Researcher: The target is a halobacterial output domain-containing protein, possibly just one domain of it.

Target sequence: MDQFCSIPANPEITESLSPIEFDGETDSFQATYDNTRDSTSLAIVSVVATALDRAPRSLTPLQSVIETDALDKLATESATGFGTCDNISFEYEGFTITVTSEDVIEANPIEGA

The starting design, a 75-residue minibinder: QPKYTEEAKKIKDELYDLLVELGKKYGVSEDDVEYIYLYMVNYTPPDDWEKIFKSLPDNFLELFKAILKKKKKKQ

Folding the sequences together gives this model.
């Protein structure tokens, strides 16, 4: 009964990820991270693993659904203002994942999934 | 897009077990081993995992340093 109301990030793969919180207004799990300290792809894996209450190594690898090197590059460029896209969005493990230029990761459950 | 087949899943699990064994041998922390594993499987296509598995006993320290260099570069 000593579990957190907000779910702490898995410390094994991220250093800067905030506790993952569920936002009832948007029906999404949300966390922030520092893209200069953590890779965007691994931060997403951590958010999704936490939202599903699963070990990160049990998930389908992210690179099977998106080019992870390209994703990381786009996220960095978006945050620094050099990119052409403000948000990055794709589907992964039953969520719509959104990465914003403010280093926010949102995982919204796909309706009907 | 590379396929994540049942055969690939078996190789992925064997890769994890090998990385844990090598981490213990070389004194790499459990957290760093988990990071290395997750980096490999999330940045490398499943078709390449068997090649990585076969090369790891000879190349573990070199690969470990390369992957952690990317982690530390994002301070």
């Amino acid at each position: 009964m000593d579990q957190f109301c907000s779910i702490p990030a898995n410390p094994e793969i991220t250093e800067s990820l905030s506790p993952i919180e569920f936002d009832g207004e948007t029906d999404s799990f949300q966390a922030t991270y520092d893209n200069t300290r953590d890779s965007t792809s691994l931060a997403i894996v951590s958010v999704v693993a936490t939202a599903l209450d699963r070990a990160p190594r049990s998930l389908t690898p992210l690179q099977s659904v998106i080019e992870t090197d390209a994703l990381d590059k786009l996220a960095t460029e978006s945050a620094t203002g050099f990119g052409t896209c403000d948000n990055i969005s794709f589907e992964y493990e039953g969520f719509t994942i959104t990465v914003t230029s403010e280093d926010v990761i949102e995982a919204n459950p796909i309706e009907g999934a | 897009q590379p396929k994540y087949t049942e055969e690939a899943k078996k190789i992925k699990d064997e890769l994890y077990d090998l990385l844990v064994e090598l981490g213990k041998k070389y004194g790499v922390s459990e957290d760093d081993v988990e990071y290395i594993y997750l980096y490999m499987v999330n940045y490398t296509p499943p078709d390449d995992w068997e090649k990585i598995f076969k090369s790891l006993p000879d190349n573990f320290l070199e690969l470990f340093k390369a992957i952690l260099k990317k982690k530390k570069k994002k301070q």

Where does it sit?

Modeller: Mainly, its second helix lies against a patch of target helices and loops, including nonpolar I13, L42 and P61, basic R57, and acidic E12 and D72. Every structure and outcome here is predicted by computation, not measured.

Researcher: Binder N42 touches target L42 and hydrogen-bonds to the backbone of target L62, while its own backbone bonds to target T68. Does binding get worse or better with N42F?

Modeller: Much worse, most likely. No reliable pose emerges. Phenylalanine probably crowds the site, and its ring cannot replace the amide's hydrogen bond.

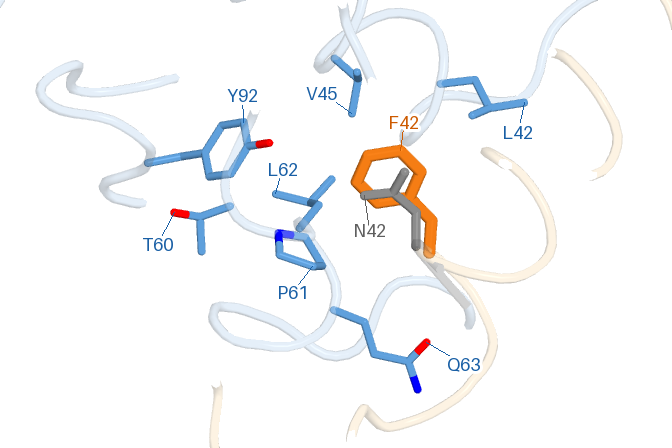
N42F near target L42, P61 and L62, with the old side chain gray, the new one orange and target residues blue. Dashes in these pictures mark polar contacts in a single prediction; a bond that most other predictions lack is treated as absent in the text.

Researcher: Binder P46, in the third helix, only grazes target Q63. With P46Y, is binding tightened or loosened?

Modeller: Tightened, by the look of the prediction, so this becomes the best design so far. Tyrosine rests on target P61 and Q63 and hydrogen-bonds to S64, apparently reaching surface that proline cannot. Binder V41 also gains a backbone bond to target Q63.

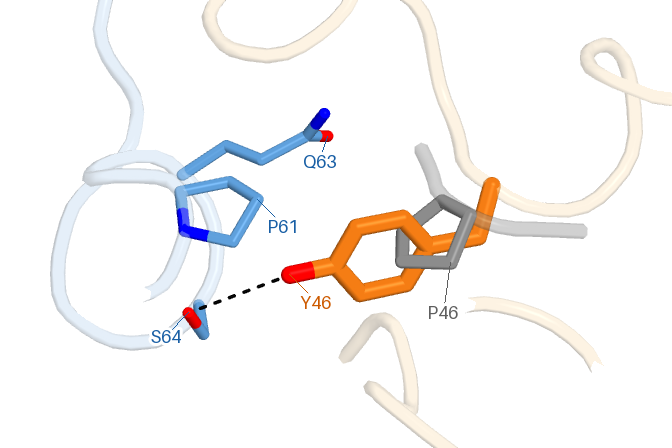
P46Y beside target P61, Q63 and S64.

Researcher: Binder Y35 lies against target I13 and L42, and binder W49 brushes target P61 and Q63. Does Y35V+W49V hurt binding?

Modeller: Yes, badly, in the prediction, with no convincing pose. Shrinking both aromatics may leave gaps at the interface or within the binder, but their effects are inseparable.

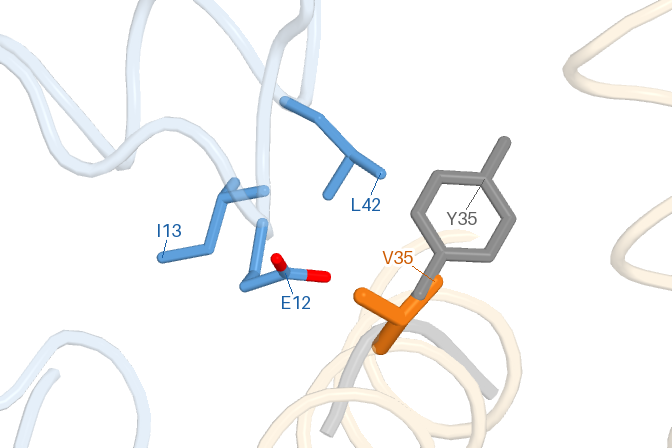
Y35V near target E12, I13 and L42.

Researcher: Binder L38 nestles against target I13, P56 and R57. Binder Y43 hydrogen-bonds to target S39 and D72 and contacts S41, L42 and T68. Does L38R+Y43F leave affinity intact?

Modeller: No, predicted affinity drops sharply, and the pose becomes uncertain. Arginine brings charge to a largely nonpolar spot beside target R57, and phenylalanine lacks the bonding hydroxyl. Either could be responsible.

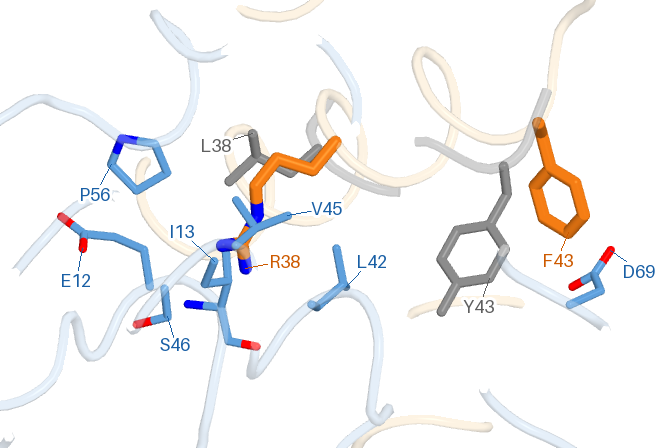
L38R+Y43F laid onto the earlier pose, near target I13, L42, P56 and D69.

Researcher: Binder Y46 covers target P61 and Q63 and bonds to S64, while binder K74 touches target T36. Is Y46D+K74A worse or better?

Modeller: Worse, most likely. D46 scarcely reaches target Q63, A74 has no lasting contact, and binder K12 and V41 lose hydrogen bonds. The missing ring plausibly matters, though K74A may contribute.

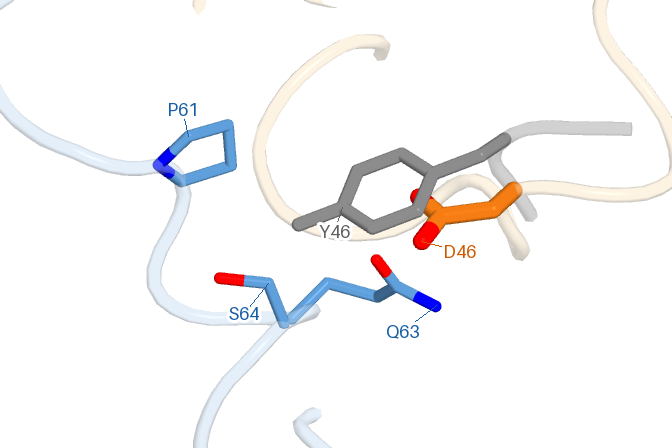
Y46D beside target P61, Q63 and S64.

Researcher: With Y46R alone, replacing that same ring on target P61 and Q63, is binding tightened or loosened?

Modeller: Loosened, as modelled. Arginine only skims target Q63, and binder V41 loses its backbone bond. Length seems a poor substitute for tyrosine's flat face and hydroxyl.

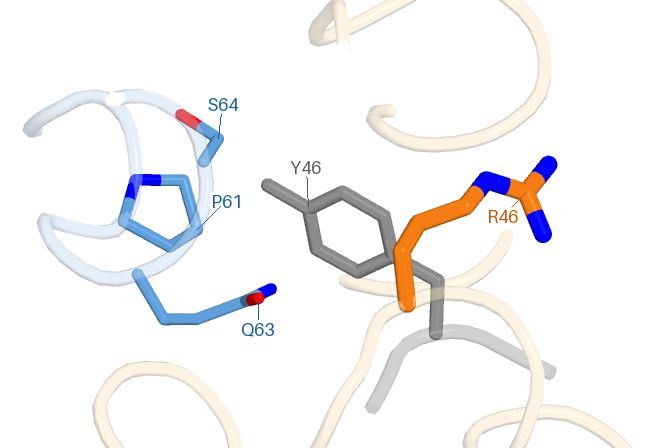
Y46R beside target P61, Q63 and S64.

Researcher: Binder Y43 bonds to target S39 and D72 amid S41, L42 and T68. Does Y43Q hurt binding?

Modeller: Yes, it is predicted to. Glutamine keeps both hydrogen bonds but loses the packing, suggesting that the ring matters in its own right.

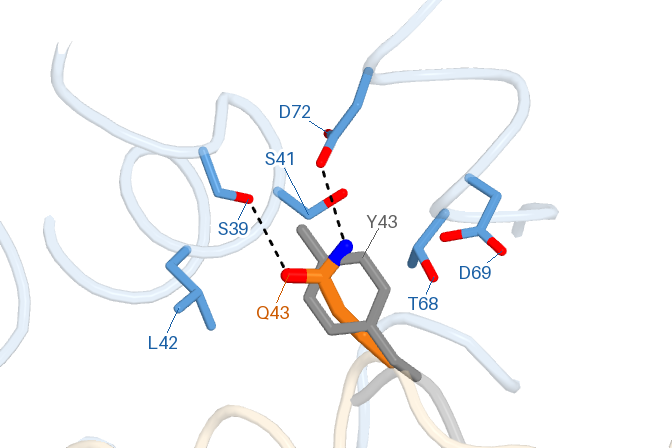
Y43Q among target S39, L42, T68 and D72.

Researcher: Binder Q1 has no stable target contact, and binder V41 bonds through its backbone to target Q63. Does Q1S+V41T leave affinity intact?

Modeller: Predicted affinity actually increases, making this candidate the best design so far. T41 keeps the backbone bond and S1 makes no consistent contact, so the contacts don't explain the gain.

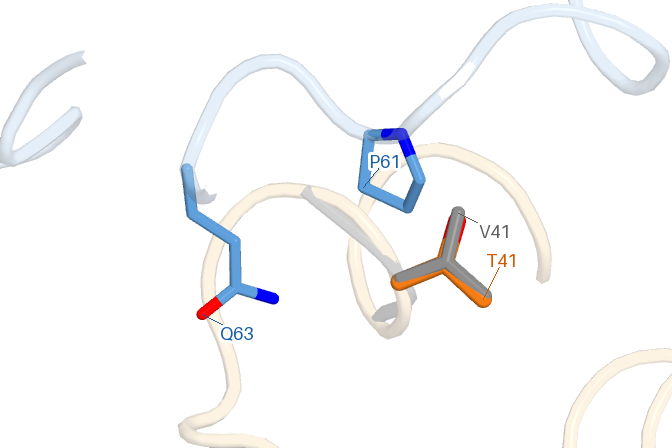
V41T near target P61 and Q63.

Researcher: Binder Y43 now also touches target D69, and binder Y46 still spans target P61, Q63 and S64. Is Y43K+Y46P worse or better?

Modeller: Much worse, most likely, with no dependable pose. Lysine might seem suited to target D69 and D72, but the pair removes two well-packed rings, and neither swap can be blamed alone.

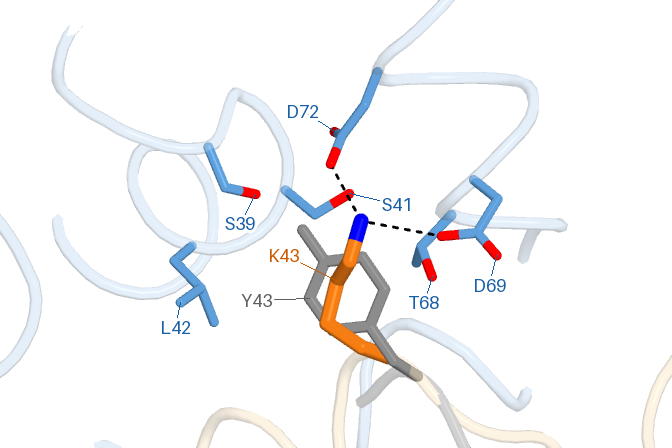
Y43K among target S39, L42, D69 and D72.

Researcher: Binder Y37, in the second helix, leans on target R57. With Y37F, is binding tightened or loosened?

Modeller: Tightened, the prediction suggests, and this is now the best design so far. The ring still meets target R57, so the hydroxyl seems dispensable. Binder W49 settles onto target P61, while binder K12 trades its P61 contact for a hydrogen bond to target L59's backbone. Those adjustments may supply the gain.

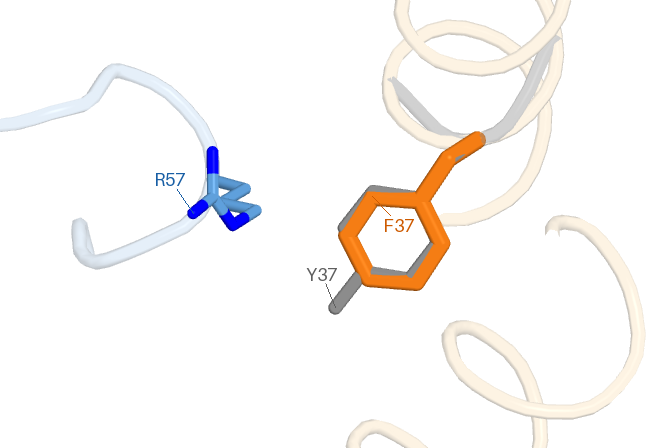
Y37F beside target R57.

Researcher: Two binder loop residues make glancing contacts, P45 with target Q63 and Q75 with target E15. Does P45D+Q75N hurt binding?

Modeller: Yes, the predicted loss is large. D45 still grazes target Q63, and N75 has no steady partner. Binder T41 loses its backbone bond, binder N42 leaves target P61, and binder Y43 leaves target D69. Perhaps the loop at 45 is disturbed.

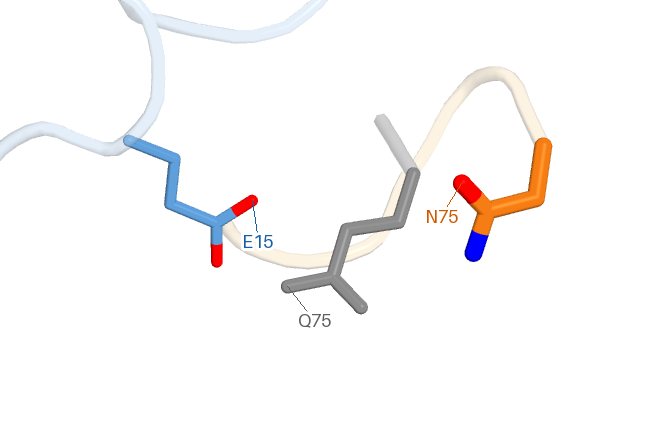
Q75N near target E15.

Researcher: Does P45N alone, at that light contact with target Q63, leave affinity intact?

Modeller: No, computed affinity falls steeply. Asparagine still brushes target Q63, but binder T41 loses its bond, and binder N42 and Y46 come off target P61. With both replacements disturbing neighbours, proline's rigidity probably holds this stretch in position.

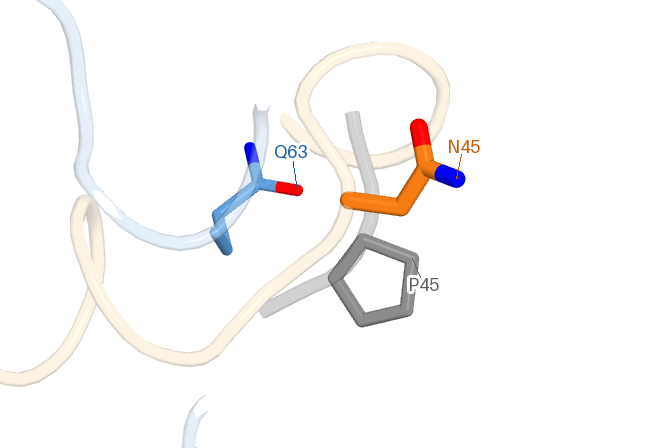
P45N near target Q63.

Researcher: Binder Y35 sits against target I13 and L42. Is Y35L worse or better?

Modeller: Most likely neither, so Y35 stays. Leucine keeps target I13 but loses L42, and the pose shifts. A sizeable nonpolar side chain may suffice here.

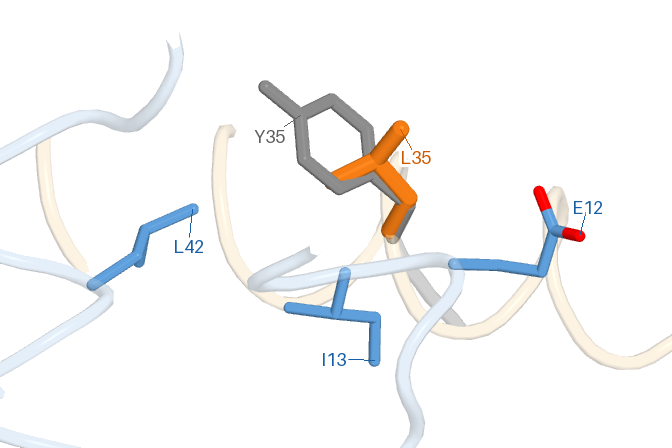
Y35L near target E12, I13 and L42.

Researcher: Binder D31 touches target E12, placing like charges together. With D31E, is binding tightened or loosened?

Modeller: Seemingly neither in the prediction, and D31 stays. Glutamate keeps the contact and presumably the repulsion. Binder K74 gains a bond to target N35's backbone without evident benefit.

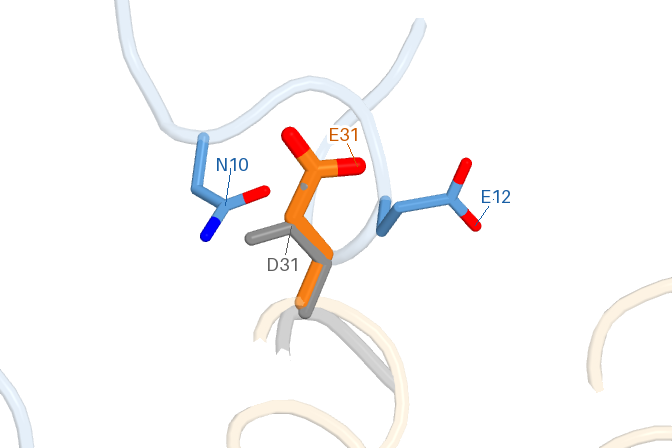
D31E near target N10 and E12.

Researcher: Binder F37 rests on target R57. Does F37P hurt binding?

Modeller: Yes, severely, by prediction, leaving no credible pose. Proline removes the aromatic face and, lacking a backbone NH, probably disrupts the main binding helix.

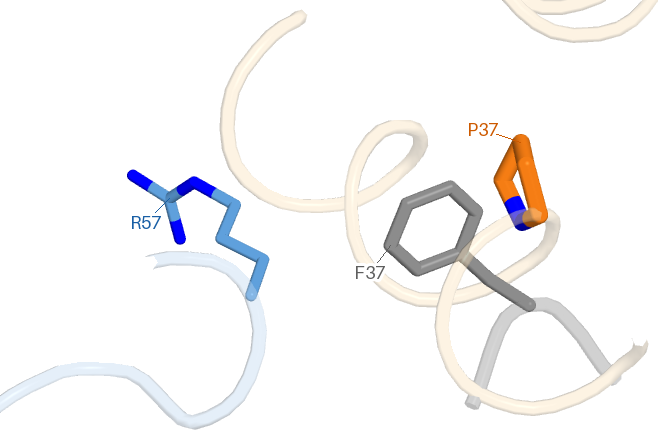
F37P beside target R57.

Researcher: Binder Y43 bonds to target S39 and D72, and binder Y46 to target S64, both with their rings packed. Does Y43D+Y46W leave affinity intact?

Modeller: No, expected affinity drops greatly. D43 bonds to target S39 and S41 but loses the packing and puts negative charge near D72. W46 bonds to target Q63 and touches S64 but misses P61. Binder N42 also loses packing. Repulsion is a plausible cause, though the swaps aren't separated.

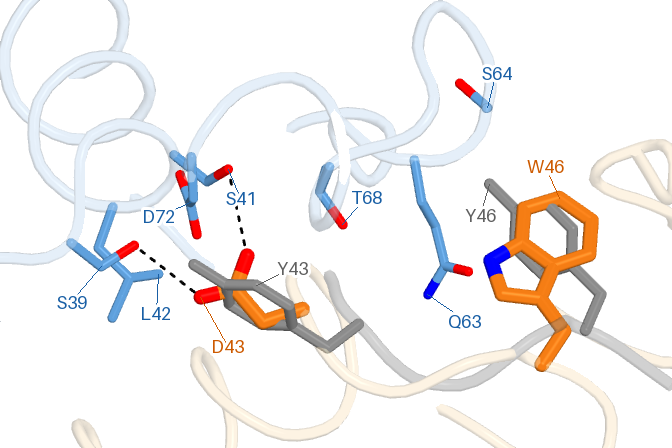
Y43D+Y46W near target S39, S41, Q63, S64 and D72.

Researcher: Binder L38 fits against target I13, P56 and R57, while binder N42 touches target L42 and P61 and bonds to L62 and T68. Is L38F+N42M worse or better?

Modeller: Much worse, most likely, with no trustworthy pose. Methionine, like phenylalanine at 42, cannot supply the amide's bond, and a ring at 38 may add crowding.

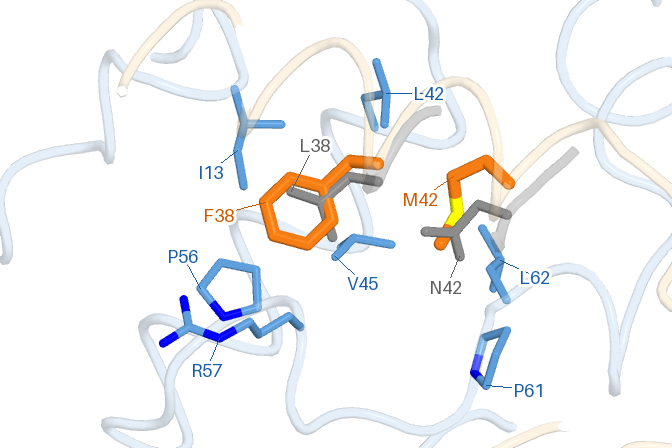
L38F+N42M among target I13, L42, P56, R57 and L62.

Researcher: Binder L56 and L68, in the third helix, make no sustained target contact. With L56I+L68M, is binding tightened or loosened?

Modeller: Tightened, as modelled, giving a new best design so far. Neither new residue holds a target contact. Better packing within the binder is possible, but the contacts offer no explanation.

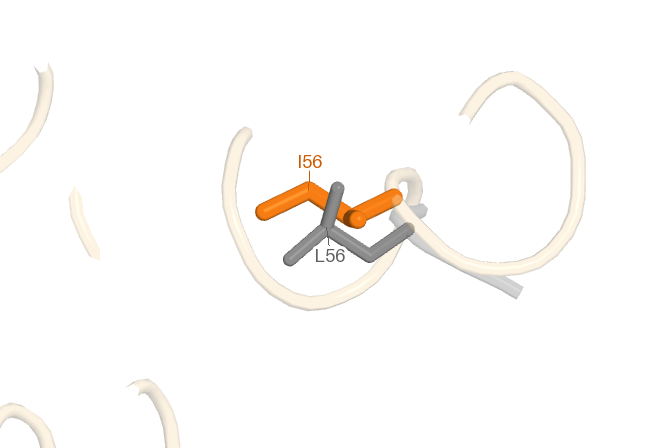
L56I, with no target residue close enough to be drawn.

Researcher: Which design comes out best overall?

Modeller: That candidate, carrying Q1S+Y37F+V41T+P46Y+L56I+L68M. It is predicted to bind far better than the start, with a confidently modelled interface.

Final sequence: SPKYTEEAKKIKDELYDLLVELGKKYGVSEDDVEYIFLYMTNYTPYDDWEKIFKSIPDNFLELFKAIMKKKKKKQ

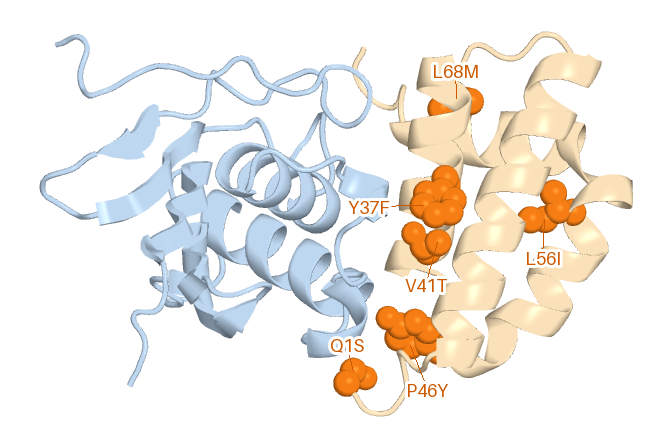
The final complex, with the target pale blue, the binder pale orange and side chains differing from the start as orange spheres.

Researcher: What does this target want from a binder?

Modeller: The predictions favor a second helix with a compact amide at binder 42 bonding to target L62's backbone, and tyrosine at binder 43 combining packing with bonds to target S39 and D72. They favor phenylalanine at binder 37 against target R57 and a sizeable nonpolar residue at binder 35 against target I13. Binder L38 appears worth keeping, though it is only ever changed in pairs. Beyond that helix, they favor proline at binder 45 and tyrosine at binder 46, spanning target P61, Q63 and S64.

They disfavor large nonpolar residues at binder 42, charged replacements for the tyrosines at 43 and 46, proline at 37, and giving up P45, however slight its own contact looks.